Changing a minibinder against an MmcQ/YjbR family protein

The target was an MmcQ/YjbR family DNA-binding protein from an unclassified Phenylobacterium.

Target sequence: MTEAEFRALCLSFPDAVEGFNMGSTYFKANGKDLARLLGGGRAYFTGVPVEEVEMLVEAEPGTYWADNHYKNARCVVAQLEPLSAEVARGFLERRFRQVAKKAVLKAWEG

Starting binder sequence: MVNFEELTLKQQQYAIAIDNPGDDYAALYGELKSEVRSRGLYEDYKKARKEEDDYRIFEIIAEAFDQ

Computed backbone of the complex, before any changes:
Amino acid sequence: MTEAEFRALCLSFPDAVEGFNMGSTYFKANGKDLARLLGGGRAYFTGVPVEEVEMLVEAEPGTYWADNHYKNARCVVAQLEPLSAEVARGFLERRFRQVAKKAVLKAWEG
Amino acid sequence: MVNFEELTLKQQQYAIAIDNPGDDYAALYGELKSEVRSRGLYEDYKKARKEEDDYRIFEIIAEAFDQ
Repeated sequence: MTEAEFRALCLSFPDAVEGFNMGSTYFKANGKDLARLLGGGRAYFTGVPVEEVEMLVEAEPGTYWADNHYKNARCVVAQLEPLSAEVARGFLERRFRQVAKKAVLKAWEG
Repeated sequence: MVNFEELTLKQQQYAIAIDNPGDDYAALYGELKSEVRSRGLYEDYKKARKEEDDYRIFEIIAEAFDQ
């Protein structure tokens, strides 16, 4: 997917805001990162179980990267070009459920 | 001057952790502060943070994690 498509997807979540600090573009909900754009067509996802990070990097090393110096990091970098919107939405929905206030999440789930 | 894109992924994650000292980043932020202290860069780090000098922060991260 493109950066423009990814940006639109991030901003589709309730109360999502875009900004920039510490060198990268962030998308936040409830004051916490949903994801970041790192430049060079790379997205940064958080709230990803460590076991899943390891599995993703092993299975698709051309798409996913993680720094393996810290074994408990719950973050993965993904190349956007090969990444489908369905997969990206999966990362973002999980993170949104982790950070959203209960009332917002209930309304969103409908 | 060190730009964010000149940092390695490892170094970039420490920069992101500065803005996100919560659960997913807490360990990285703790590691950043510990290494900056051990390298004698903590006073420079505090000054750069107070002055919002992101390029100096990136230099400190690059020096502290020069791998």

None of these binders was made or tested, and all structures and binding effects were computed.

The first candidate carried L9->I, in helix 1 of the binder, where the leucine lay against the target's W65, A66 and V77. Compared with the starting design, its predicted binding was judged about equivalent. The isoleucine kept only W65, while the binder's F4 picked up the target's M22, so loss and gain may have balanced. The change was not kept.

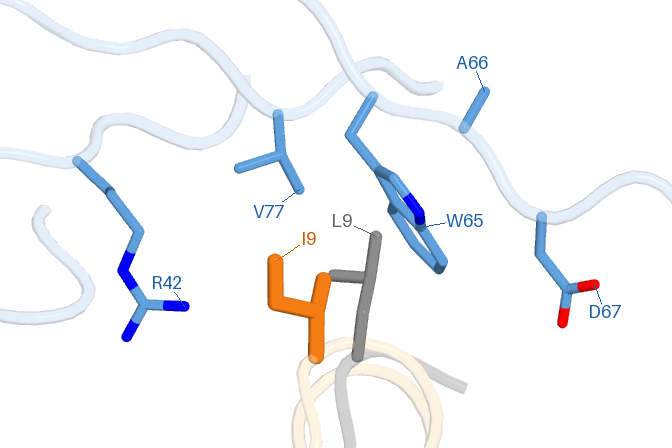
L9->I near the target's W65, A66 and V77, with the old side chain gray, the new one orange and target residues blue. Each close-up shows one of several predicted models, with close polar atoms joined by dashes; a bond that most other predictions lack is treated as absent in the text.

The next candidate combined A15->V, Y25->V and G30->K. The alanine grazed the target's M22, the loop tyrosine rested on its Y44, T46 and C75, and the glycine in helix 2 made no lasting contact. Once these changes were in the sequence, predicted affinity was higher, and this became the best design so far. The binder's V15 pressed against M22, V25 retained only C75, and K30 found no steady partner. Elsewhere, the binder's K10 gained a salt bridge to the target's D67. Better cover of M22 may have helped, though this comparison could not separate the changes.

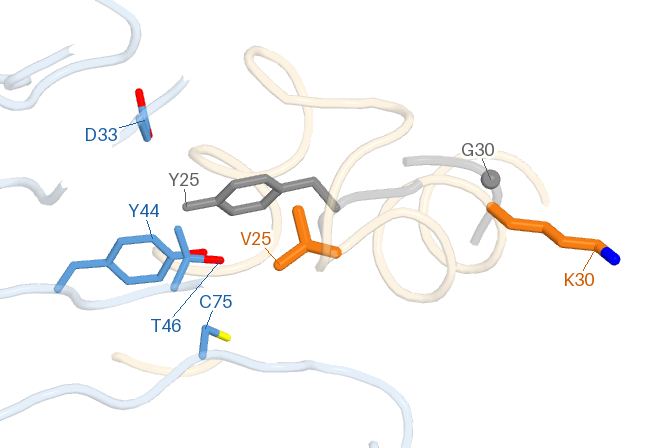
Y25->V and G30->K, with the target's D33, Y44, T46 and C75.

In helix 4, the binder's F58 lay against the target's M22 and G23. Consider F58->E, which worsened predicted binding greatly and was dropped. The binder could no longer be placed reliably on the target. An aromatic ring suits the nonpolar side chain of methionine, whereas a glutamate would probably have to shed water there with little in return.

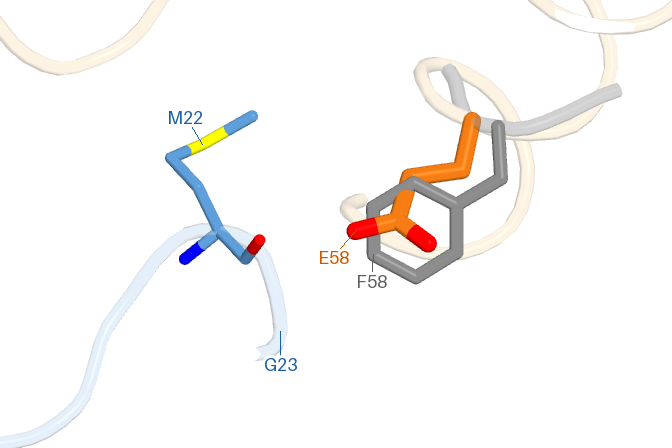
F58->E laid onto the earlier design's pose, beside the target's M22 and G23.

Q13->I replaced a helix 1 glutamine that touched the target's W65. Under this variant, the modelled interaction was favoured, and the change was carried forward. The isoleucine kept W65 and reached the target's V77 as well, while the binder's D19 settled against the target's N21, M22 and R36 but lost its salt bridge to K28. A branched hydrocarbon probably matched the tryptophan and valine surface better than a polar amide did.

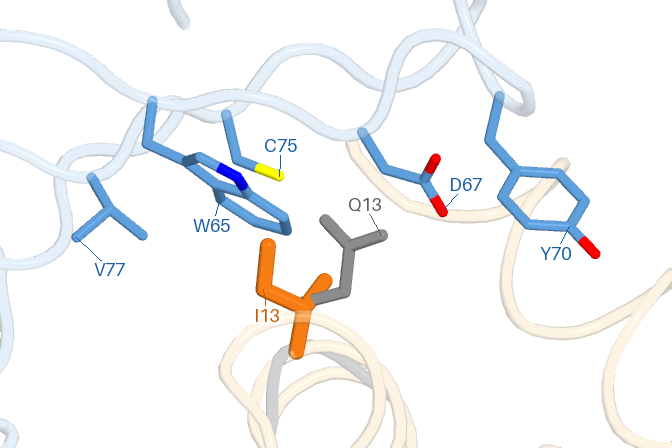
Q13->I among the target's W65, C75 and V77.

L9->Y and K10->D came together. The leucine touched the target's R42 and W65, and the lysine formed a salt bridge with its D67. Set against the best design so far, the candidate was predicted to bind far worse, and it was discarded. The tyrosine reached a wider patch, including the target's L38 and Y70, but the binder shifted, and its I18 and D19 left the target's M22. The new aspartate sat near the equally negative D67. Charge repulsion, the bulk of the ring or both could have been responsible.

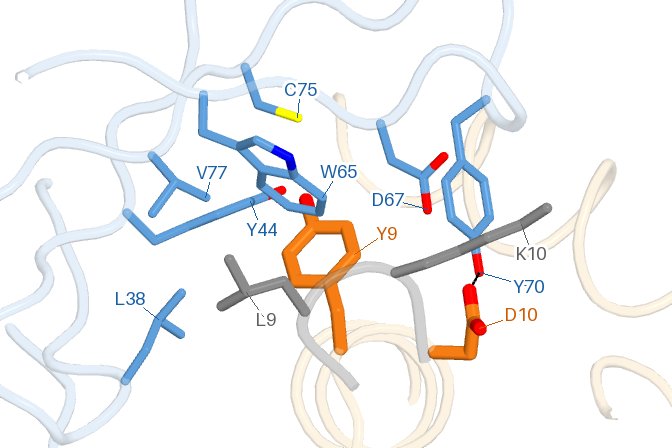
L9->Y and K10->D, with the target's L38, W65, D67, Y70 and V77.

Further along helix 1, I16->D was paired with D19->K. The isoleucine rested on the target's R36 and Y44, while the aspartate touched its M22, hydrogen bonded to N21 and formed a salt bridge with R36. With both changes in the sequence, expected affinity was far lower, and neither was kept. No dependable bound arrangement emerged. Plausibly, one change put a charge where a nonpolar contact had been, and the other turned attraction to R36 into repulsion.

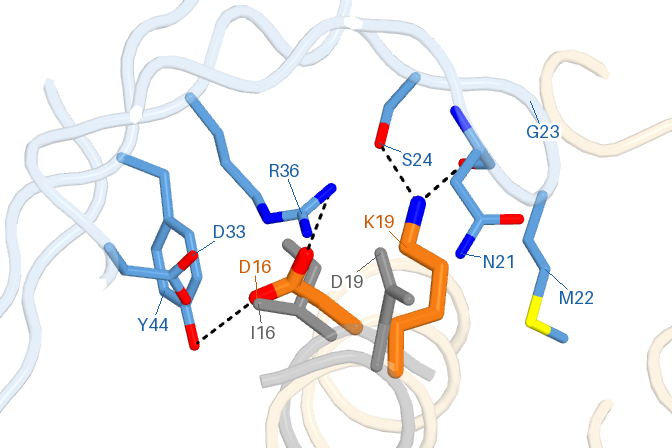
I16->D and D19->K near the target's N21, M22, R36 and Y44.

The binder's K10 paired with the target's D67, and its loop residue D24 formed salt bridges with the target's R74 and R95, plus a backbone hydrogen bond with R74. Consider K10->G with D24->S, which sharply worsened computed binding and was set aside. The binder's position became uncertain. Both changes removed charges that complemented the target, and glycine may also have loosened helix 1, but their shares were unknown.

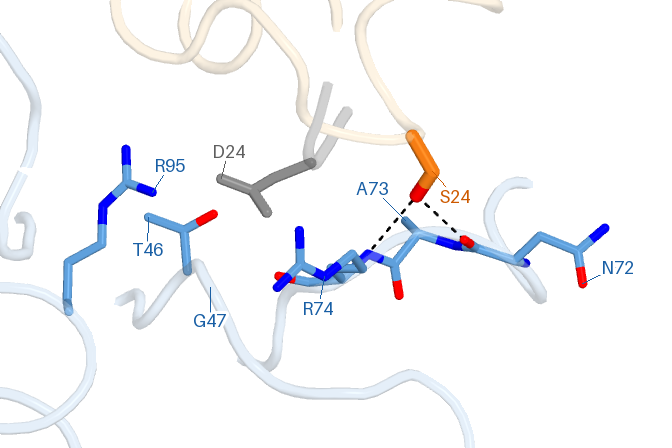
D24->S beside the target's T46, R74 and R95.

Another candidate brought D19->N, A27->S and E31->I. The aspartate engaged the target's N21, M22 and R36; in helix 2, the alanine touched the target's N72 and the glutamate brushed its Y70. Under this variant, the predicted interaction was strongly disfavoured, so the best design so far stood. There was no trustworthy placement to inspect. Asparagine can hydrogen bond but cannot replace a salt bridge to R36, which was one possible cause among the three changes.

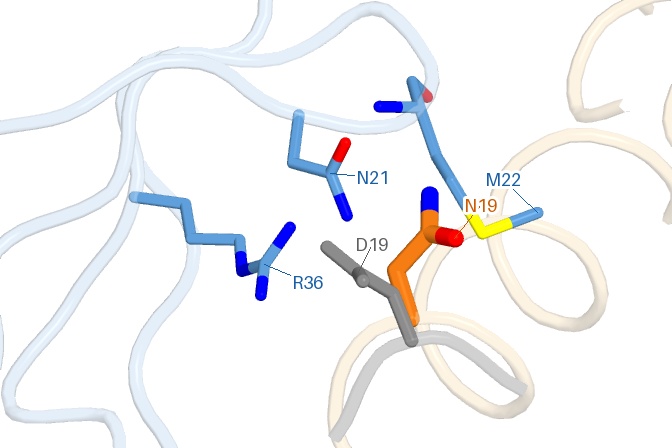
D19->N laid onto the earlier design's pose, with the target's N21, M22 and R36.

L28->M and F58->L altered a leucine lying on the target's Y70 and A73 and a phenylalanine lying on its M22. Weighed against the best design so far, predicted binding was judged far worse, and the pair was dropped. The new methionine kept the same partners, but the leucine at position 58 hardly reached M22. Together with the earlier glutamate result, this suggested that the position needed a large nonpolar surface, although a cost from L28->M could not be excluded.

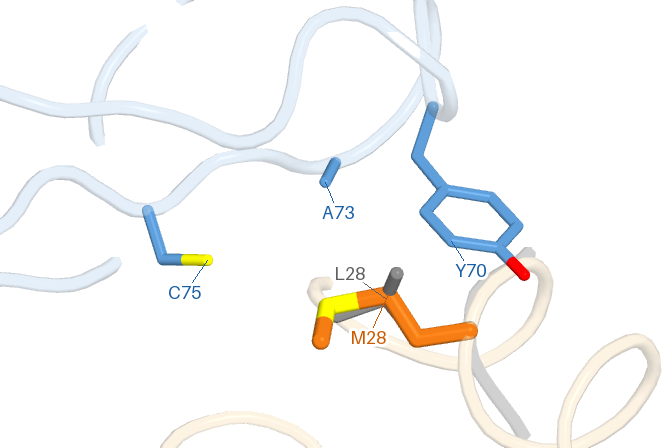
L28->M next to the target's Y70, A73 and C75.

F4->M and V25->A both fell in binder loops. The phenylalanine lay across the target's G23, S24 and L38, and the valine now just skimmed its Y44. Once these were in the sequence, computed affinity was lower, and they were not retained. The methionine touched only G23, and the alanine had no stable contact. A flexible chain probably covered the patch less well than a flat ring, though the smaller residue at position 25 may have contributed too.

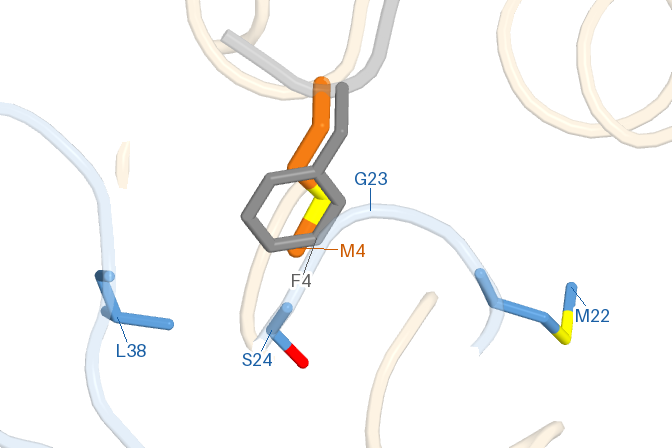
F4->M near the target's M22, G23, S24 and L38.

Next consider K10->W, which replaced the lysine paired with the target's D67. It worsened modelled binding greatly and was rejected. The tryptophan lay against the target's H69 and the binder moved, parting its L9, I16 and I18 from the target's W65, R36 and M22 respectively. Like aspartate and glycine before it, tryptophan offered D67 no positive charge, and the new contacts apparently did not compensate.

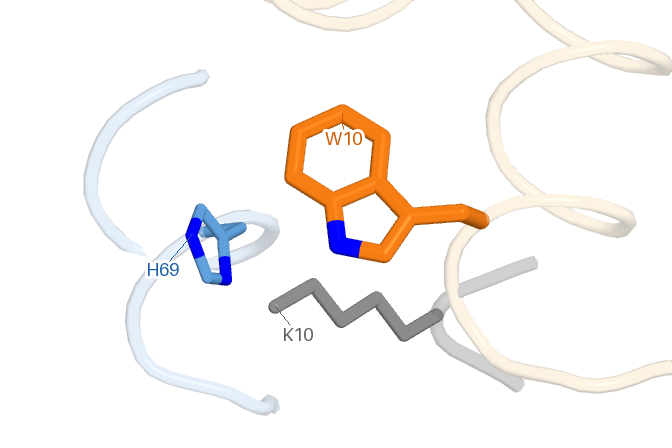
K10->W and the target's H69, with the old binder laid onto the new pose.

L9->I then appeared alongside I18->V. The leucine touched the target's R42 and W65, and the isoleucine at position 18 touched its M22. Under this variant, interaction was predicted to be favoured, and it became the best design so far. The binder's I9 added the target's V77, V18 kept M22, and I13 gained the target's C75. The binder's D24 left the target's R74 and hydrogen bonded to its T46. A closer fit around V77 may have helped, but L9->I alone had been neutral in the starting design, so neither change could be given the credit.

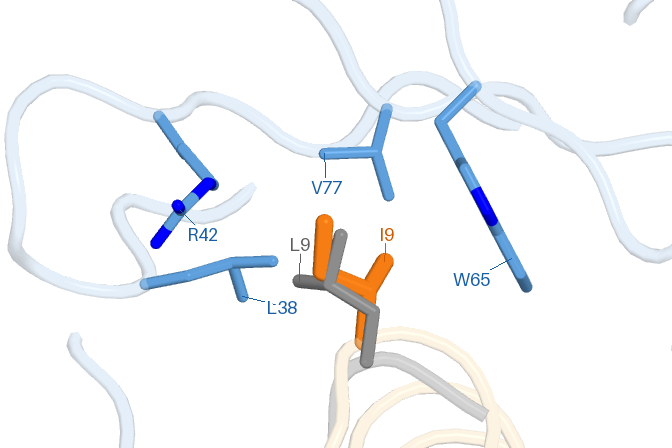
L9->I with the target's L38, R42, W65 and V77.

The following candidate joined V25->A with A27->V. The old valine lightly met the target's Y44 and T46, and the old alanine sat against its N72. In comparison with the best design so far, computed binding was judged worse, and the pair was left behind. Position 25 lost steady contact, and the larger residue at 27 only brushed the target's N72 and A73. Both candidates containing V25->A had now fared worse, hinting that even light contact there mattered, though that change was never made alone.

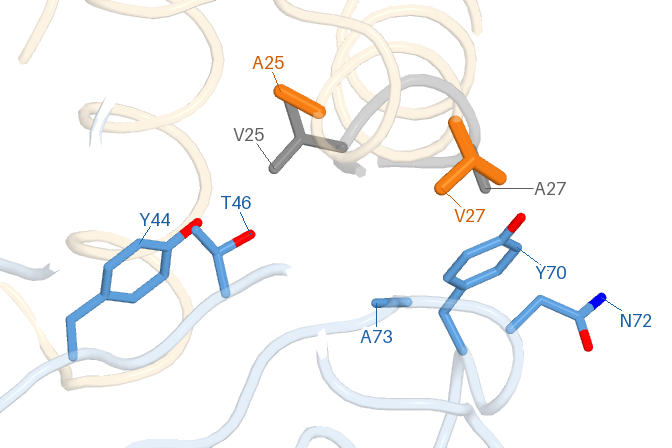
A27->V and V25->A, with the target's Y44, T46, N72 and A73.

V15->A restored the starting residue where the valine rested on the target's M22. With alanine back in the sequence, predicted affinity was far lower, so valine stayed. The alanine scarcely reached M22, and the binder's I13 lost the target's Y44. This single change isolated the value of V15, whose extra methyl groups probably filled space beside the methionine, and suggested that it had contributed to the earlier gain.

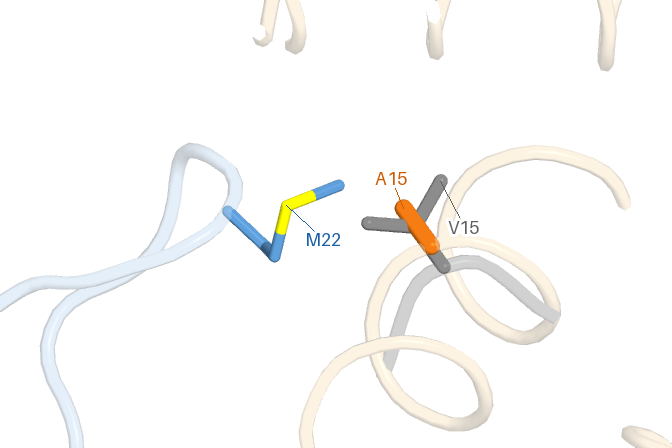
V15->A beside the target's M22.

The binder's D24 hydrogen bonded to the target's T46 and formed a salt bridge with its R95, while the binder's E31 grazed the target's H69. Consider D24->Y with E31->Y, which made expected binding much worse and was not adopted. The complex could not be modelled with confidence. As with serine at position 24, losing the negative charge beside R95 was a likely cost, although either new ring might also have been hard to accommodate.

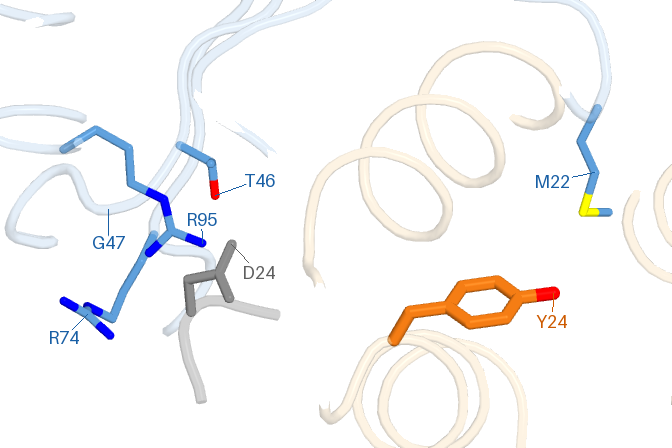
D24->Y laid onto the earlier design's pose, near the target's T46, R74 and R95.

I9->V, N20->Y and E31->I arrived together. The isoleucine touched the target's R42, W65 and V77, the loop asparagine hydrogen bonded to its D33, and the glutamate lay at the edge of its H69. Under this variant, the computed interaction was heavily disfavoured, and nothing was kept. With no reliable placement, contacts could not explain the result. Tyrosine may have been too large for the polar site at D33, and valine may have been too short at position 9.

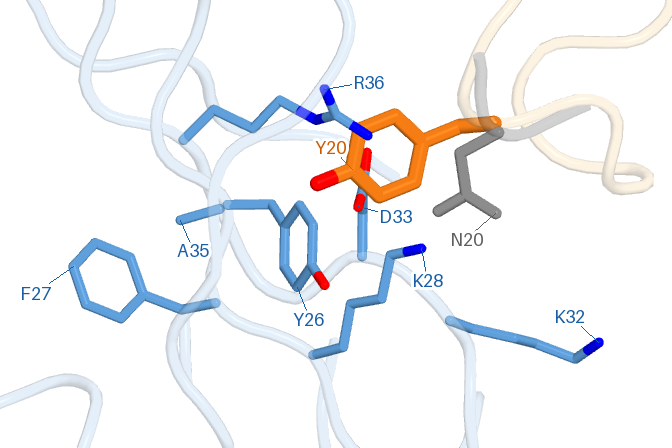
N20->Y laid onto the earlier design's pose, among the target's K28, K32, D33 and R36.

K10->N was combined with E31->D. The lysine lay along the target's W65 and paired with its D67, while the glutamate made only glancing contact with its H69. Against the best design so far, modelled binding was judged worse, and both changes were dropped. The asparagine hydrogen bonded to the backbone of the target's N68 and the aspartate to H69, but the binder's I13 lost the target's Y44, W65 and C75. The new hydrogen bonds apparently did not repay the lost salt bridge and nonpolar contact.

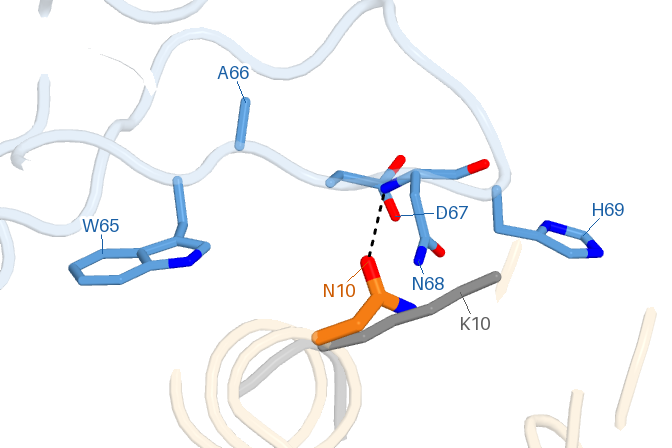
K10->N with the target's W65, D67, N68 and H69.

A further candidate carried I9->E, V18->L and D19->S. The isoleucine touched the target's R42, W65 and V77, the valine its M22, and the aspartate its N21, M22 and R36. Once all three were in the sequence, expected affinity was far lower, and none was retained. The glutamate formed a salt bridge with R42 but lost V77, the leucine kept M22, and the serine gave up N21 and R36. Every candidate that replaced the binder's D19 had fared far worse, pointing to its pairing with R36, though other changes always came with it.

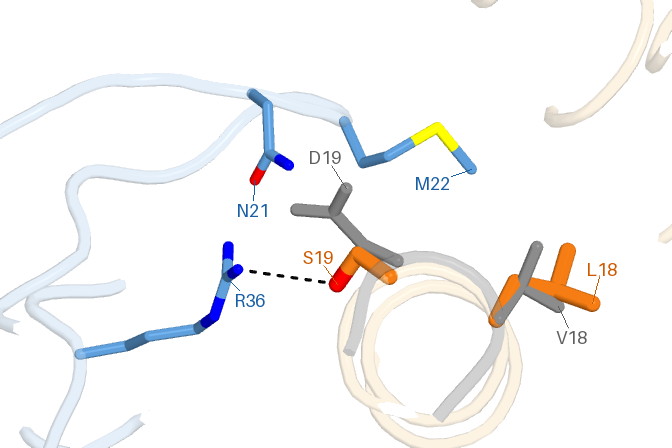
D19->S and V18->L near the target's N21, M22 and R36.

The best design overall carried L9->I, Q13->I, A15->V, I18->V, Y25->V and G30->K. It was predicted to bind far better than the starting design, with a confidently modelled interface.

Final binder sequence: MVNFEELTIKQQIYVIAVDNPGDDVAALYKELKSEVRSRGLYEDYKKARKEEDDYRIFEIIAEAFDQ

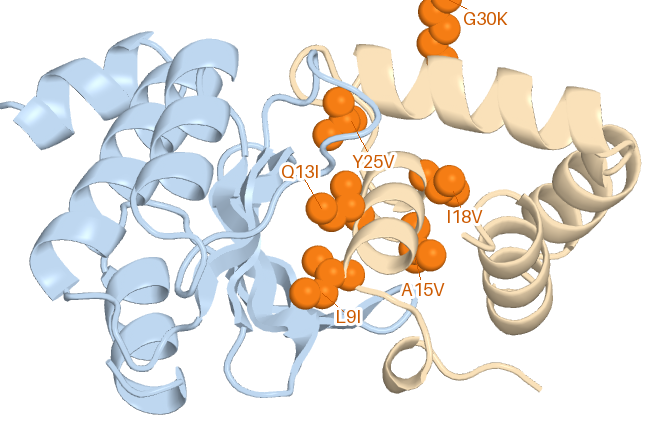
The whole final complex, with the target pale blue, the binder pale orange and side chains that differ from the start as orange spheres.

The predictions favoured a binder that covered two largely nonpolar regions of this target. The target's M22 was surrounded by the binder's V15, V18, D54, I57 and F58, with the clearest evidence for valine at 15 and an aromatic ring at 58. The target's W65 and V77 were met by isoleucines at binder positions 9 and 13, the latter also reaching its Y44 and C75. Alongside these, the binder's I16 lay on the target's R36 and Y44, and the ring of its F4 on the target's G23, S24 and L38.

Around those regions, the predictions favoured complementary polar partners: binder K10 with target D67, binder D19 with target R36 and N21, binder D24 with target R95 and T46, and binder N20 with target D33. Apart from K10, the evidence for these came only from combined changes. The things to avoid, as predicted, were removing or reversing those charges, shrinking positions 15 or 58, putting acidic side chains at 9, 16 or 58, and adding bulky rings at 9 or 10, where new contacts came with the loss of established ones.